# Mutating a nanobody against a tail fiber assembly protein

The target was the Tail Fiber Assembly Protein from Enterobacterales.

Target sequence: MGYCGLRIRIINMMLMKNFTATTKQLDGVSIMVFIDEDGNDWYKSQGEFSTTTLKFMFDEKGNVVAASWDASMLAPENLSVSEIEKKSVPVNFFEPGKRWVYDGEKITPFVYSQEELHQQAKDQLDRLLSDAREKIVIPQTKLMAGRTLTDSQLKELNTWLDYIDELEACDITVRPVNFPETPQ

Starting nanobody, numbered sequentially along the chain: EVQLVESGGGVVQPGGSLRLSCAASGFTISDYTMYWYRQAAGIERELIASIGPFGSTRYVDSVKGRFTISRDNSENTMYLQMNSLRAEDTGLYYCASTNSGILVFNTRFVPYWGQGTLVTVSS

In silico complex, binder last:
């Protein structure tokens, strides 16, 4: 490779970017095809991928959405397709529940930024607080109306109030975030 | 027409067990990769287990050792044995299937879903 900024690297992987679905006429019949940004047809081109590589679809952010050793299994509407050598496939790639990102060279595990993790923790805290506050609405209304709670009702109310206090004391800036267990 | 019908959900105490079933019609389950997903309130549907056409099983870390996926090809039915249930296992459980040979990381690429069966783990 002779480009400035790319050192001694030869990249020989096929890449088809940003497919869209279009309609073509074939002998008076409309058929749907996928055409990449360079005008290449998916069904004509899928045989050009190596038989020994993993083919995968990814979105504009690099999120890997599906993969197969057989390119014909992929339907890349609004996605890009590339391939990687078998030796470059991450060891735990086939374990369920993992998220993967393609950076143009390799597939690596997805990692949230610290800001994203903080926002996730904040959203979770807000949900837990909202749910807990709903649990105290009826007892609170009864007390405001001048009614007396039973011992059981008072115990339950205090349990939820203690939980709310614990939630408000949570430090969501540390990892892992440990939310208190929701009362029964 | 392809149909997946889950059953076996219910209410169970923490530490208890349940067995979910997924009856398939319109296709032979041994030709497909079969999945269990679950969805807790306010959370996106998550994959928890899969079984391939040759019987290989895979699990997410949170259920390994507690859940067992299996199938009975003569009944065209997949199962999920759930042991040592916890409150966080509460949710709607879905079975799903894809053609063998494709690995799916995004649920929009899963072509077939059941309607779900509810599991509630509470004292």
């Amino acid at each position: 490779m002779g480009y400035c900024g790319l050192r001694i690297r030869i990249i020989n992987m096929m890449l088809m970017k940003n497919f869209t679905a279009t309609t073509k006429q074939l002998d008076g019949v409309s058929i749907m095809v996928f055409i990449d940004e360079d005008g290449n047809d998916w069904y004509k081109s899928q045989g050009e991928f190596s038989t020994t590589t993993l083919k995968f679809m990814f979105d504009e952010k690099g999120n890997v959405v599906a993969a197969s050793w057989d390119a014909s299994m992929l339907a890349p509407e609004n996605l890009s397709v590339s391939e990687i050598e078998k030796k470059s496939v991450p060891v735990n790639f086939f374990e369920p529940g993992k998220r993967w990102v393609y950076d143009g060279e390799k597939i690596t595990p997805f990692v949230y930024s610290q800001e994203e993790l903080h926002q996730q923790a904040k959203d979770q805290l807000d949900r837990l607080l909202s749910d807990a506050r709903e649990k105290i609405v009826i007892p609170q209304t009864k007390l405001m109306a001048g009614r007396t709670l039973t011992d059981s009702q008072l115990k339950e109310l205090n349990t939820w109030l203690d939980y709310i206090d614990e939630l408000e004391a949570c430090d969501i800036t540390v990892r892992p975030v440990n939310f208190p267990e929701t009362p029964q | 027409e392809v149909q997946l019908v889950e059953s076996g959900g219910g209410v169970v105490q923490p530490g208890g067990s349940l067995r979910l079933s997924c009856a398939a019609s319109g296709f032979t389950i041994s030709d497909y990769t079969m999945y269990w997903y679950r969805q807790a309130a306010g959370i996106e549907r998550e994959l928890i287990a899969s079984i391939g056409p040759f019987g290989s099983t895979r699990y997410v870390d949170s259920v390994k050792g507690r859940f067992t996926i299996s199938r009975d090809n003569s009944e065209n039915t997949m199962y999920l044995q759930m042991n040592s249930l916890r409150a966080e296992d509460t949710g709607l459980y879905y079975c799903a299937s894809t053609n063998s040979g494709i690995l799916v990381f995004n649920t929009r690429f899963v072509p077939y879903w059941g309607q779900g069966t509810l599991v509630t783990v509470s004292s």

All structures and outcomes below were computed, and none was confirmed by experiment.

## Round 1: phenylalanine in place of Ile102, arginine in place of Phe109

This CDR3 pair was flagged for a large predicted affinity loss. In the parent, the best design so far, Ile102 lay against the target's Ala66, Met73 and Leu74, and Phe109 against its Met57, Val65 and Leu79. The variant could not be placed reliably. Extra bulk on one nonpolar patch, or charge on the other, may have been responsible.

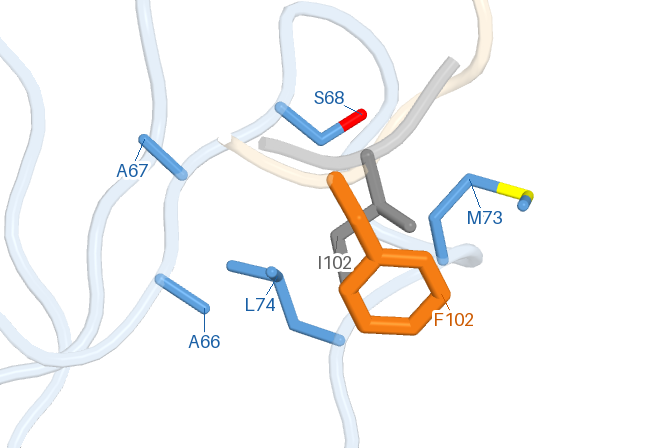
Phenylalanine (orange) in place of Ile102 (gray), with target Ala66, Met73 and Leu74 (blue). Throughout, dashed lines are the polar contacts of just the one model drawn; only those that persist from model to model count as bonds in the text.

## Round 2: valine in place of Phe105, isoleucine in place of Asn106

Carrying these CDR3 mutations, the binder was predicted to bind far more weakly than the parent. Phe105 had nestled among target Val64, Val65, Ala66, Phe93 and Trp100, and both replaced residues had hydrogen-bonded to Val65, backbone to backbone. No dependable pose emerged, perhaps because valine could not fill the ring's space.

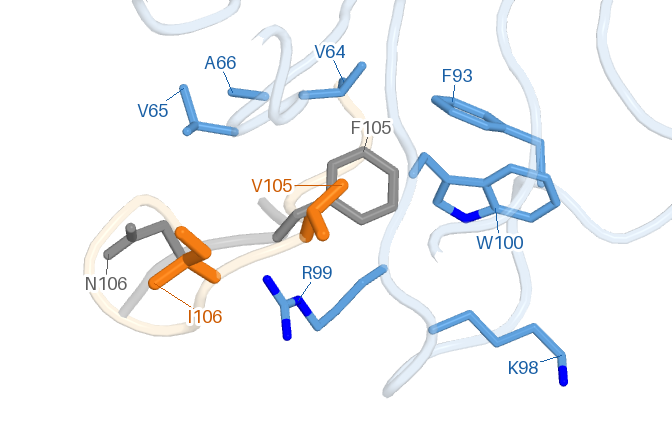
Binder mutations to Val105 and Ile106, with target Val65, Phe93 and Trp100.

## Round 3: tyrosine in place of Gly101, phenylalanine in place of Val104, leucine in place of Phe105

The computed verdict on this CDR3 trio was sharply reduced binding. Gly101 had made a backbone hydrogen bond to target Ser68, while Val104 only grazed target Val65 and Ala66. The new pose was uncertain, and the two added rings could not be judged apart from the loss of Phe105.

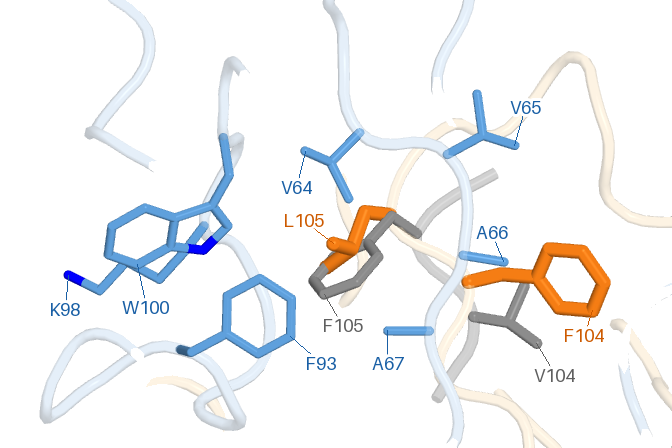
Binder mutations to Leu105 and Phe104, with target Val65, Ala66 and Trp100.

## Round 4: isoleucine in place of Leu103, proline in place of Thr107, isoleucine in place of Val110

These CDR3 mutations were flagged for a predicted affinity gain, and the variant became the parent. Ile103 kept the backbone bond to target Ala67 and the contact with Phe94, but lost Phe93. Binder positions 107 and 110 had no lasting contact before or after. The contacts did not explain the gain, though proline may have stiffened the loop.

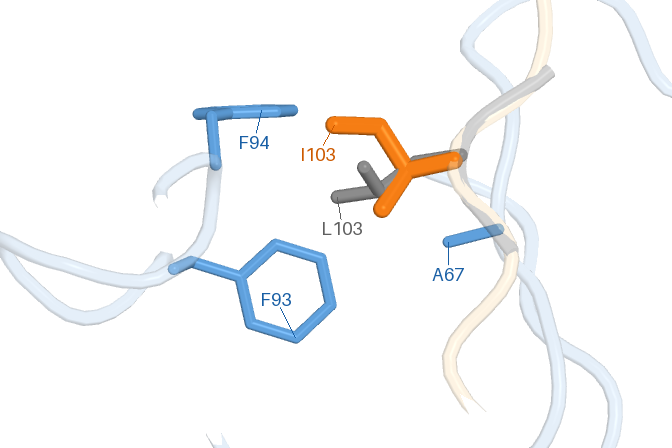
Isoleucine in place of Leu103, with target Ala67, Phe93 and Phe94.

## Round 5: tryptophan in place of Ile102, leucine in place of Phe105, glutamine in place of Asn106

With this set, the modelled interaction was far weaker than the parent's, and its geometry was unresolved. Tryptophan may have been too large for Ile102's spot beside the target's helical Met73, and leucine lacked the flat ring that had met target Phe93 and Trp100.

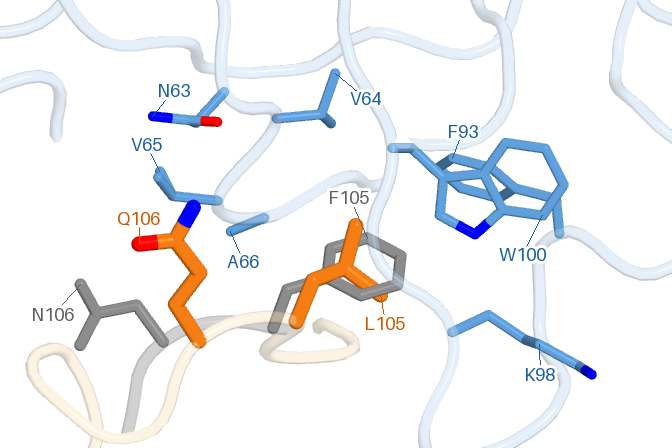
Binder mutations to Leu105 and Gln106, with target Val65, Phe93 and Trp100.

## Round 6: valine in place of Asn99, leucine in place of Gly101, tyrosine in place of Ile102

The verdict on these CDR3 changes was greatly reduced predicted binding. Asn99 and Ile102 had both touched target Met73, with Gly101 bonded to target Ser68. Two larger side chains could have crowded this corner, though there was no trustworthy pose to check.

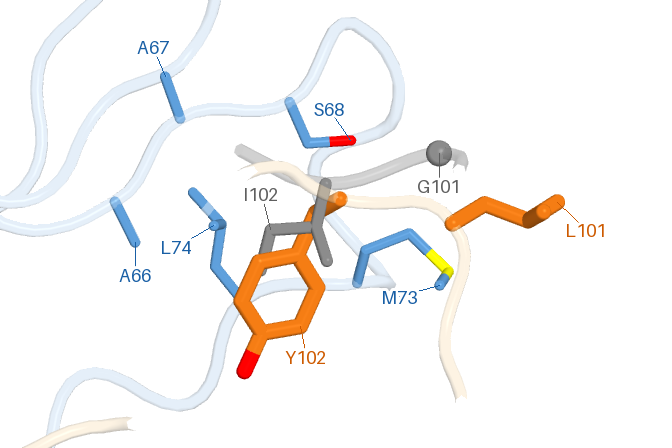
Binder mutations to Tyr102 and Leu101, with target Ser68, Met73 and Leu74.

## Round 7: aspartate in place of Phe105, leucine in place of Asn106

The prediction flagged a large affinity loss for this pair and gave no clear binding mode. In the parent's arrangement, aspartate would have brought a charge into the hydrophobic site that held Phe105, where shedding its water would probably be costly.

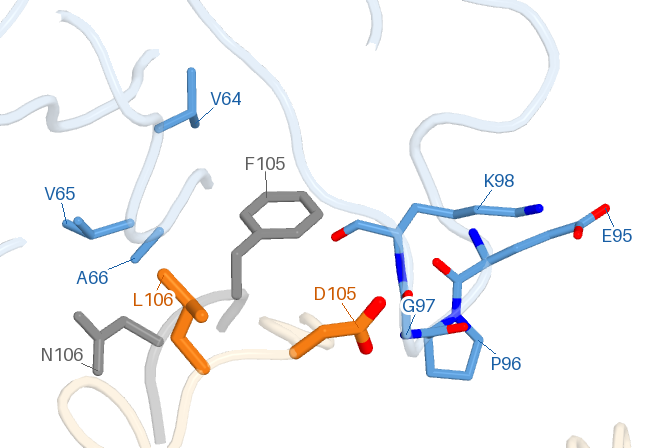
Binder mutations to Asp105 and Leu106, overlaid on the parent's pose, with target Val64, Val65 and Ala66.

## Round 8: proline in place of Ile103, leucine in place of Phe105, tyrosine in place of Ile110

Carrying all three, the binder was expected to hold far more weakly than the parent, and its placement was doubtful. Proline lacks an amide hydrogen and restricts the backbone, so it may have disrupted Ile103's pairing with target Ala67. Phe105's ring was also gone, while Ile110 had no steady contact to lose.

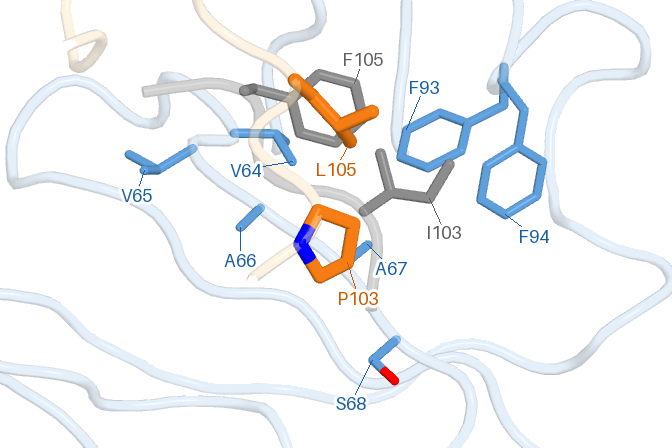
Binder mutations to Leu105 and Pro103, with target Val65, Ala67 and Phe94.

## Round 9: phenylalanine in place of Ser50, methionine in place of Arg58, valine in place of Gly101

The modelled verdict was much poorer binding, without a reliable pose. In CDR2, Ser50 had brushed Pro96 on a target loop, and Arg58 had rested against it. Crowding there, or where Gly101 had met target Ser68, was a plausible cause.

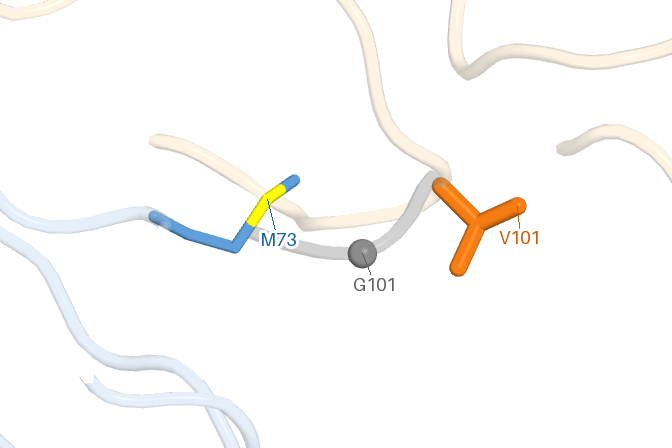
Valine in place of Gly101, overlaid on the parent's pose, with target Met73.

## Round 10: tyrosine in place of Gly101, leucine in place of Ile103

This pair drew a flag for a large predicted affinity loss. Tyr101 kept the backbone bond to target Ser68 and reached Met73, but binder Asn99 lost its own Met73 contact. Leu103 stayed on target Ala67 and Phe94 and regained Phe93. Tyrosine may have displaced Asn99, although the return to leucine could also have contributed.

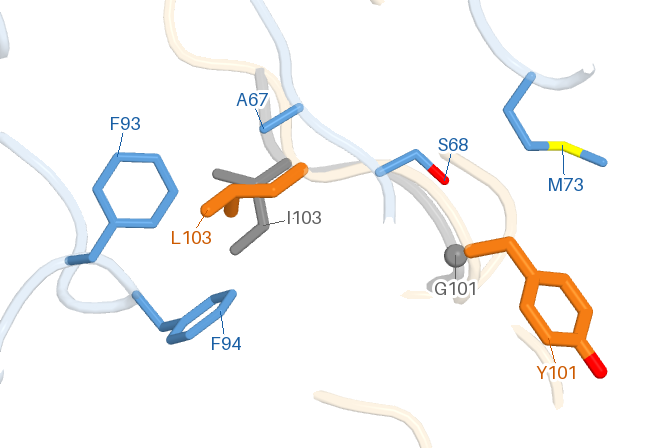
Binder mutations to Leu103 and Tyr101, with target Ser68, Met73 and Phe93.

## Round 11: proline in place of Ile103, leucine in place of Phe105

With these two, the computed interaction was far weaker than the parent's, and no convincing pose formed. Round 8's tyrosine was therefore unnecessary for such a loss. Disturbed pairing with target Ala67 and poorer packing near target Trp100 both remained possible.

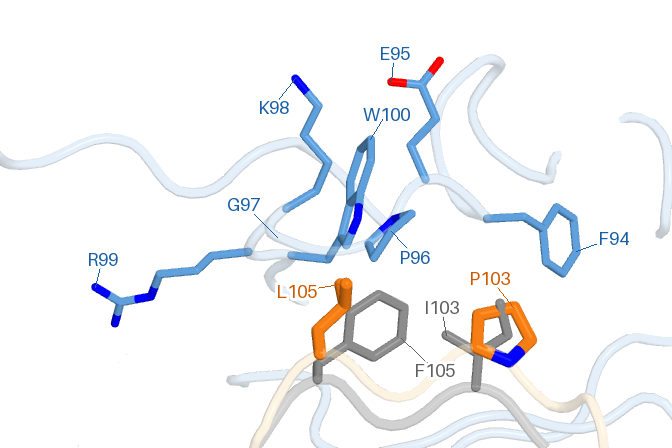
Binder mutations to Leu105 and Pro103, overlaid on the parent's pose, with target Phe94 and Trp100.

## Round 12: serine in place of Gly101, tyrosine in place of Ile103, valine in place of Phe105

The predicted verdict was steeply reduced binding. The replaced residues had hydrogen-bonded along one target strand, at Ser68, Ala67 and Val65 respectively. Resizing all three may have upset that fit, but the new contacts could not be established.

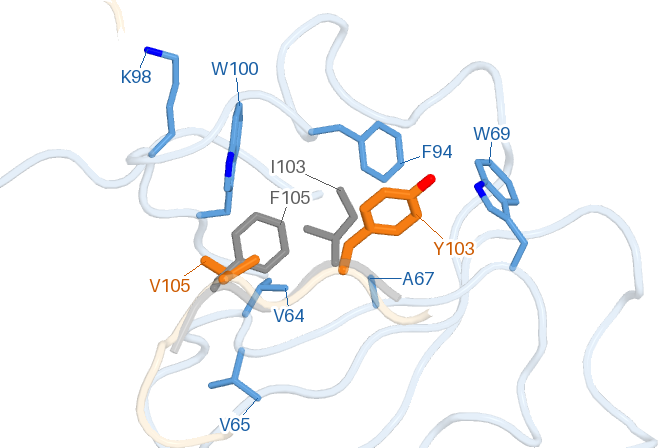
Binder mutations to Val105 and Tyr103, with target Val65, Ala67 and Phe94.

## Round 13: alanine in place of Arg58, proline in place of Val104

These mutations were flagged as roughly neutral for predicted affinity, and the parent was retained. Ala58 still met target Pro96, suggesting that arginine's length and charge were dispensable. Pro104, like valine, only skimmed target Val65 and Ala66. Elsewhere, binder Val60 and Ile103 gained packing against target Pro96 and Ala67 respectively, while Ile102 lost target Met73.

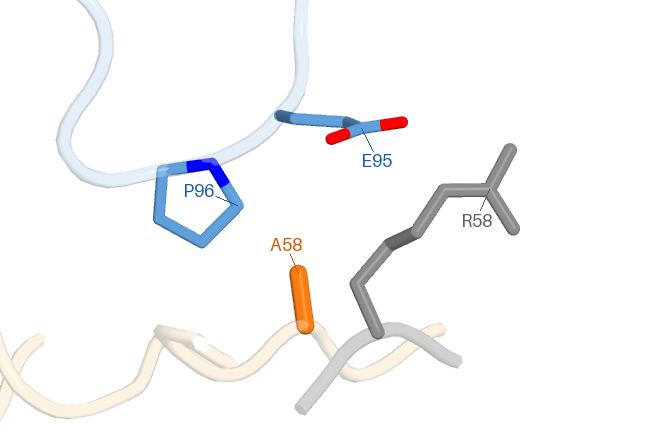
Alanine in place of Arg58, with target Glu95 and Pro96.

## Round 14: valine in place of Thr98, aspartate in place of Asn106

Carrying this CDR3 pair, the binder formed a stronger predicted interaction and became the parent. Asp106 preserved asparagine's backbone bond and packing with target Val65, and binder position 98 still made no persistent contact. The unchanged contacts left the gain unexplained.

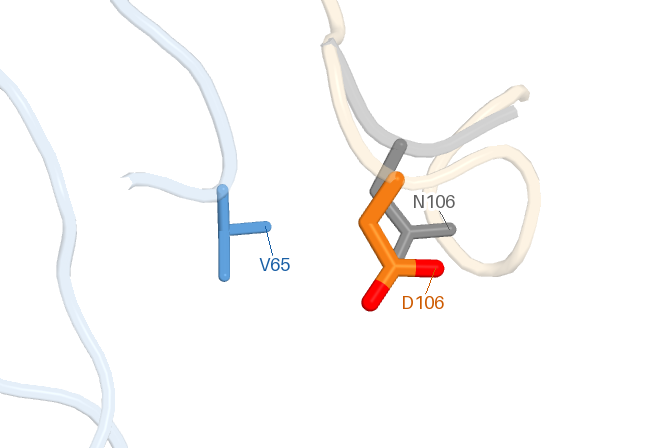
Aspartate in place of Asn106, with target Val65.

## Round 15: lysine in place of Val104, tryptophan in place of Asp106

The computed verdict was heavily reduced binding, with the pose in doubt. Lysine put a charge where valine had lightly touched target Val65 and Ala66, and tryptophan may have been too bulky where aspartate had paired with Val65. Either could have caused the loss.

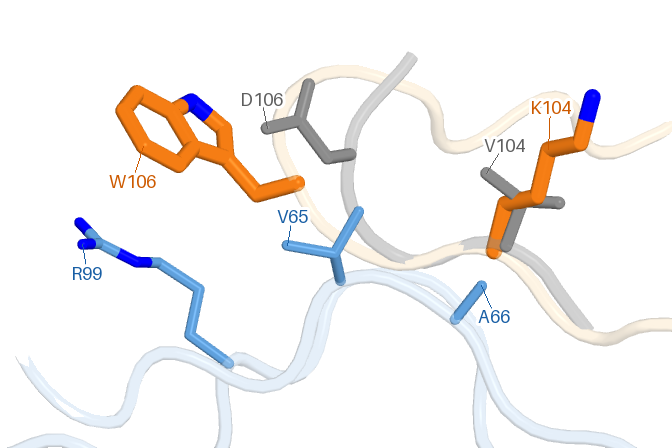
Binder mutations to Trp106 and Lys104, with target Val65, Ala66 and Arg99.

## Round 16: asparagine in place of Arg58, phenylalanine in place of Asp106

This pair was flagged for a predicted affinity gain and carried forward. Asn58 stayed against target Pro96. Phe106 gave up the backbone bond to target Val65 but spread its packing across Asn63, Val65 and Arg99. The broader contact plausibly outweighed the lost bond, though neither mutation was tested alone.

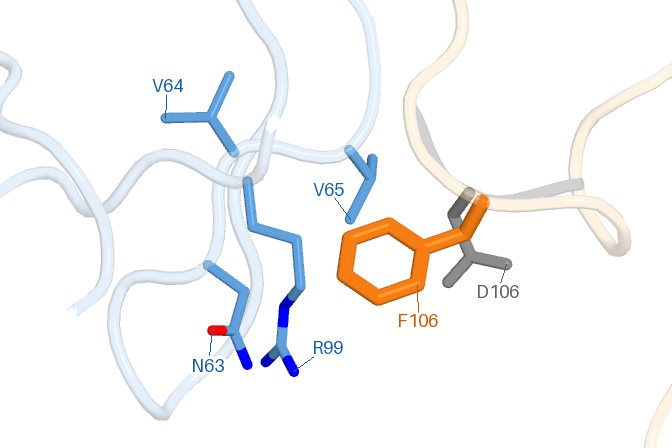
Phenylalanine in place of Asp106, with target Asn63, Val65 and Arg99.

## Round 17: tryptophan in place of Ile103, asparagine in place of Phe106

With these mutations, the modelled interaction was weaker than the parent's. Trp103 kept the backbone bond to target Ala67 and the Phe94 contact, trading packing on Ala67 for Ser68 and Trp69. Asn106 recovered the bond to target Val65 but lost Asn63 and Arg99. This fitted a benefit from Phe106, although tryptophan may have carried its own cost.

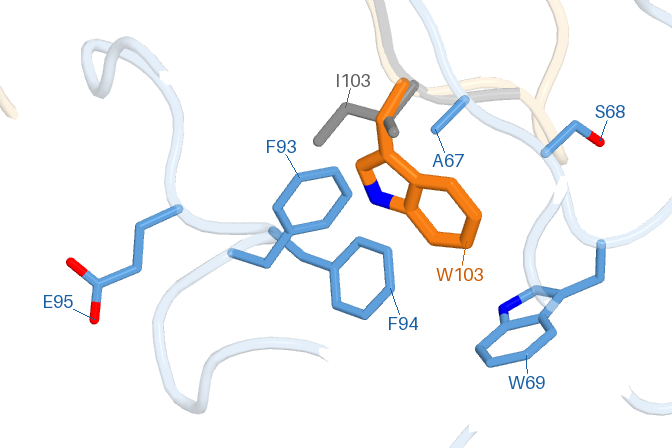
Tryptophan in place of Ile103, with target Ala67, Ser68, Trp69 and Phe94.

## The final design and what the predictions favor

The best design came from round 16 and was predicted to bind far better than the start. It carried Asn58, Val98, Ile103, Phe106, Pro107 and Ile110.

Final sequence: EVQLVESGGGVVQPGGSLRLSCAASGFTISDYTMYWYRQAAGIERELIASIGPFGSTNYVDSVKGRFTISRDNSENTMYLQMNSLRAEDTGLYYCASVNSGIIVFFPRFIPYWGQGTLVTVSS

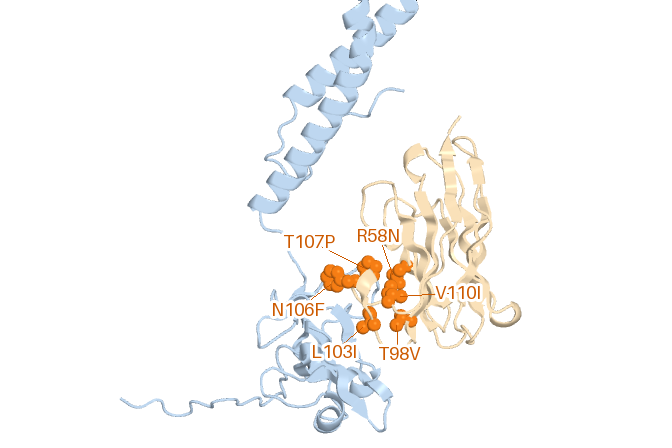
The final complex, with the target pale blue, the binder pale orange and the mutated side chains as orange spheres.

The predictions favor a CDR3 that hydrogen-bonds to the target's Val65 to Ser68 strand through the backbones of binder residues 101, 103 and 105, with hydrophobic side chains of fitting size around it. Ile102 covers target Met73 and Leu74, Ile103 meets target Phe94, and Phe105 sits against target Phe93 and Trp100. Phe106 and Phe109 both rest on target Val65. Binder Asn99 adds a contact with target Met73, while Leu47, Ser50 and Asn58 gather around target Pro96, with position 58 accepting varied side chains.

The predictions argue against replacing Gly101 or Phe105, and against aromatics at binder positions 102 or 103, proline at 103, or positive charge at 104 or 109. Each of these cautions is an inference from mutations made in combination.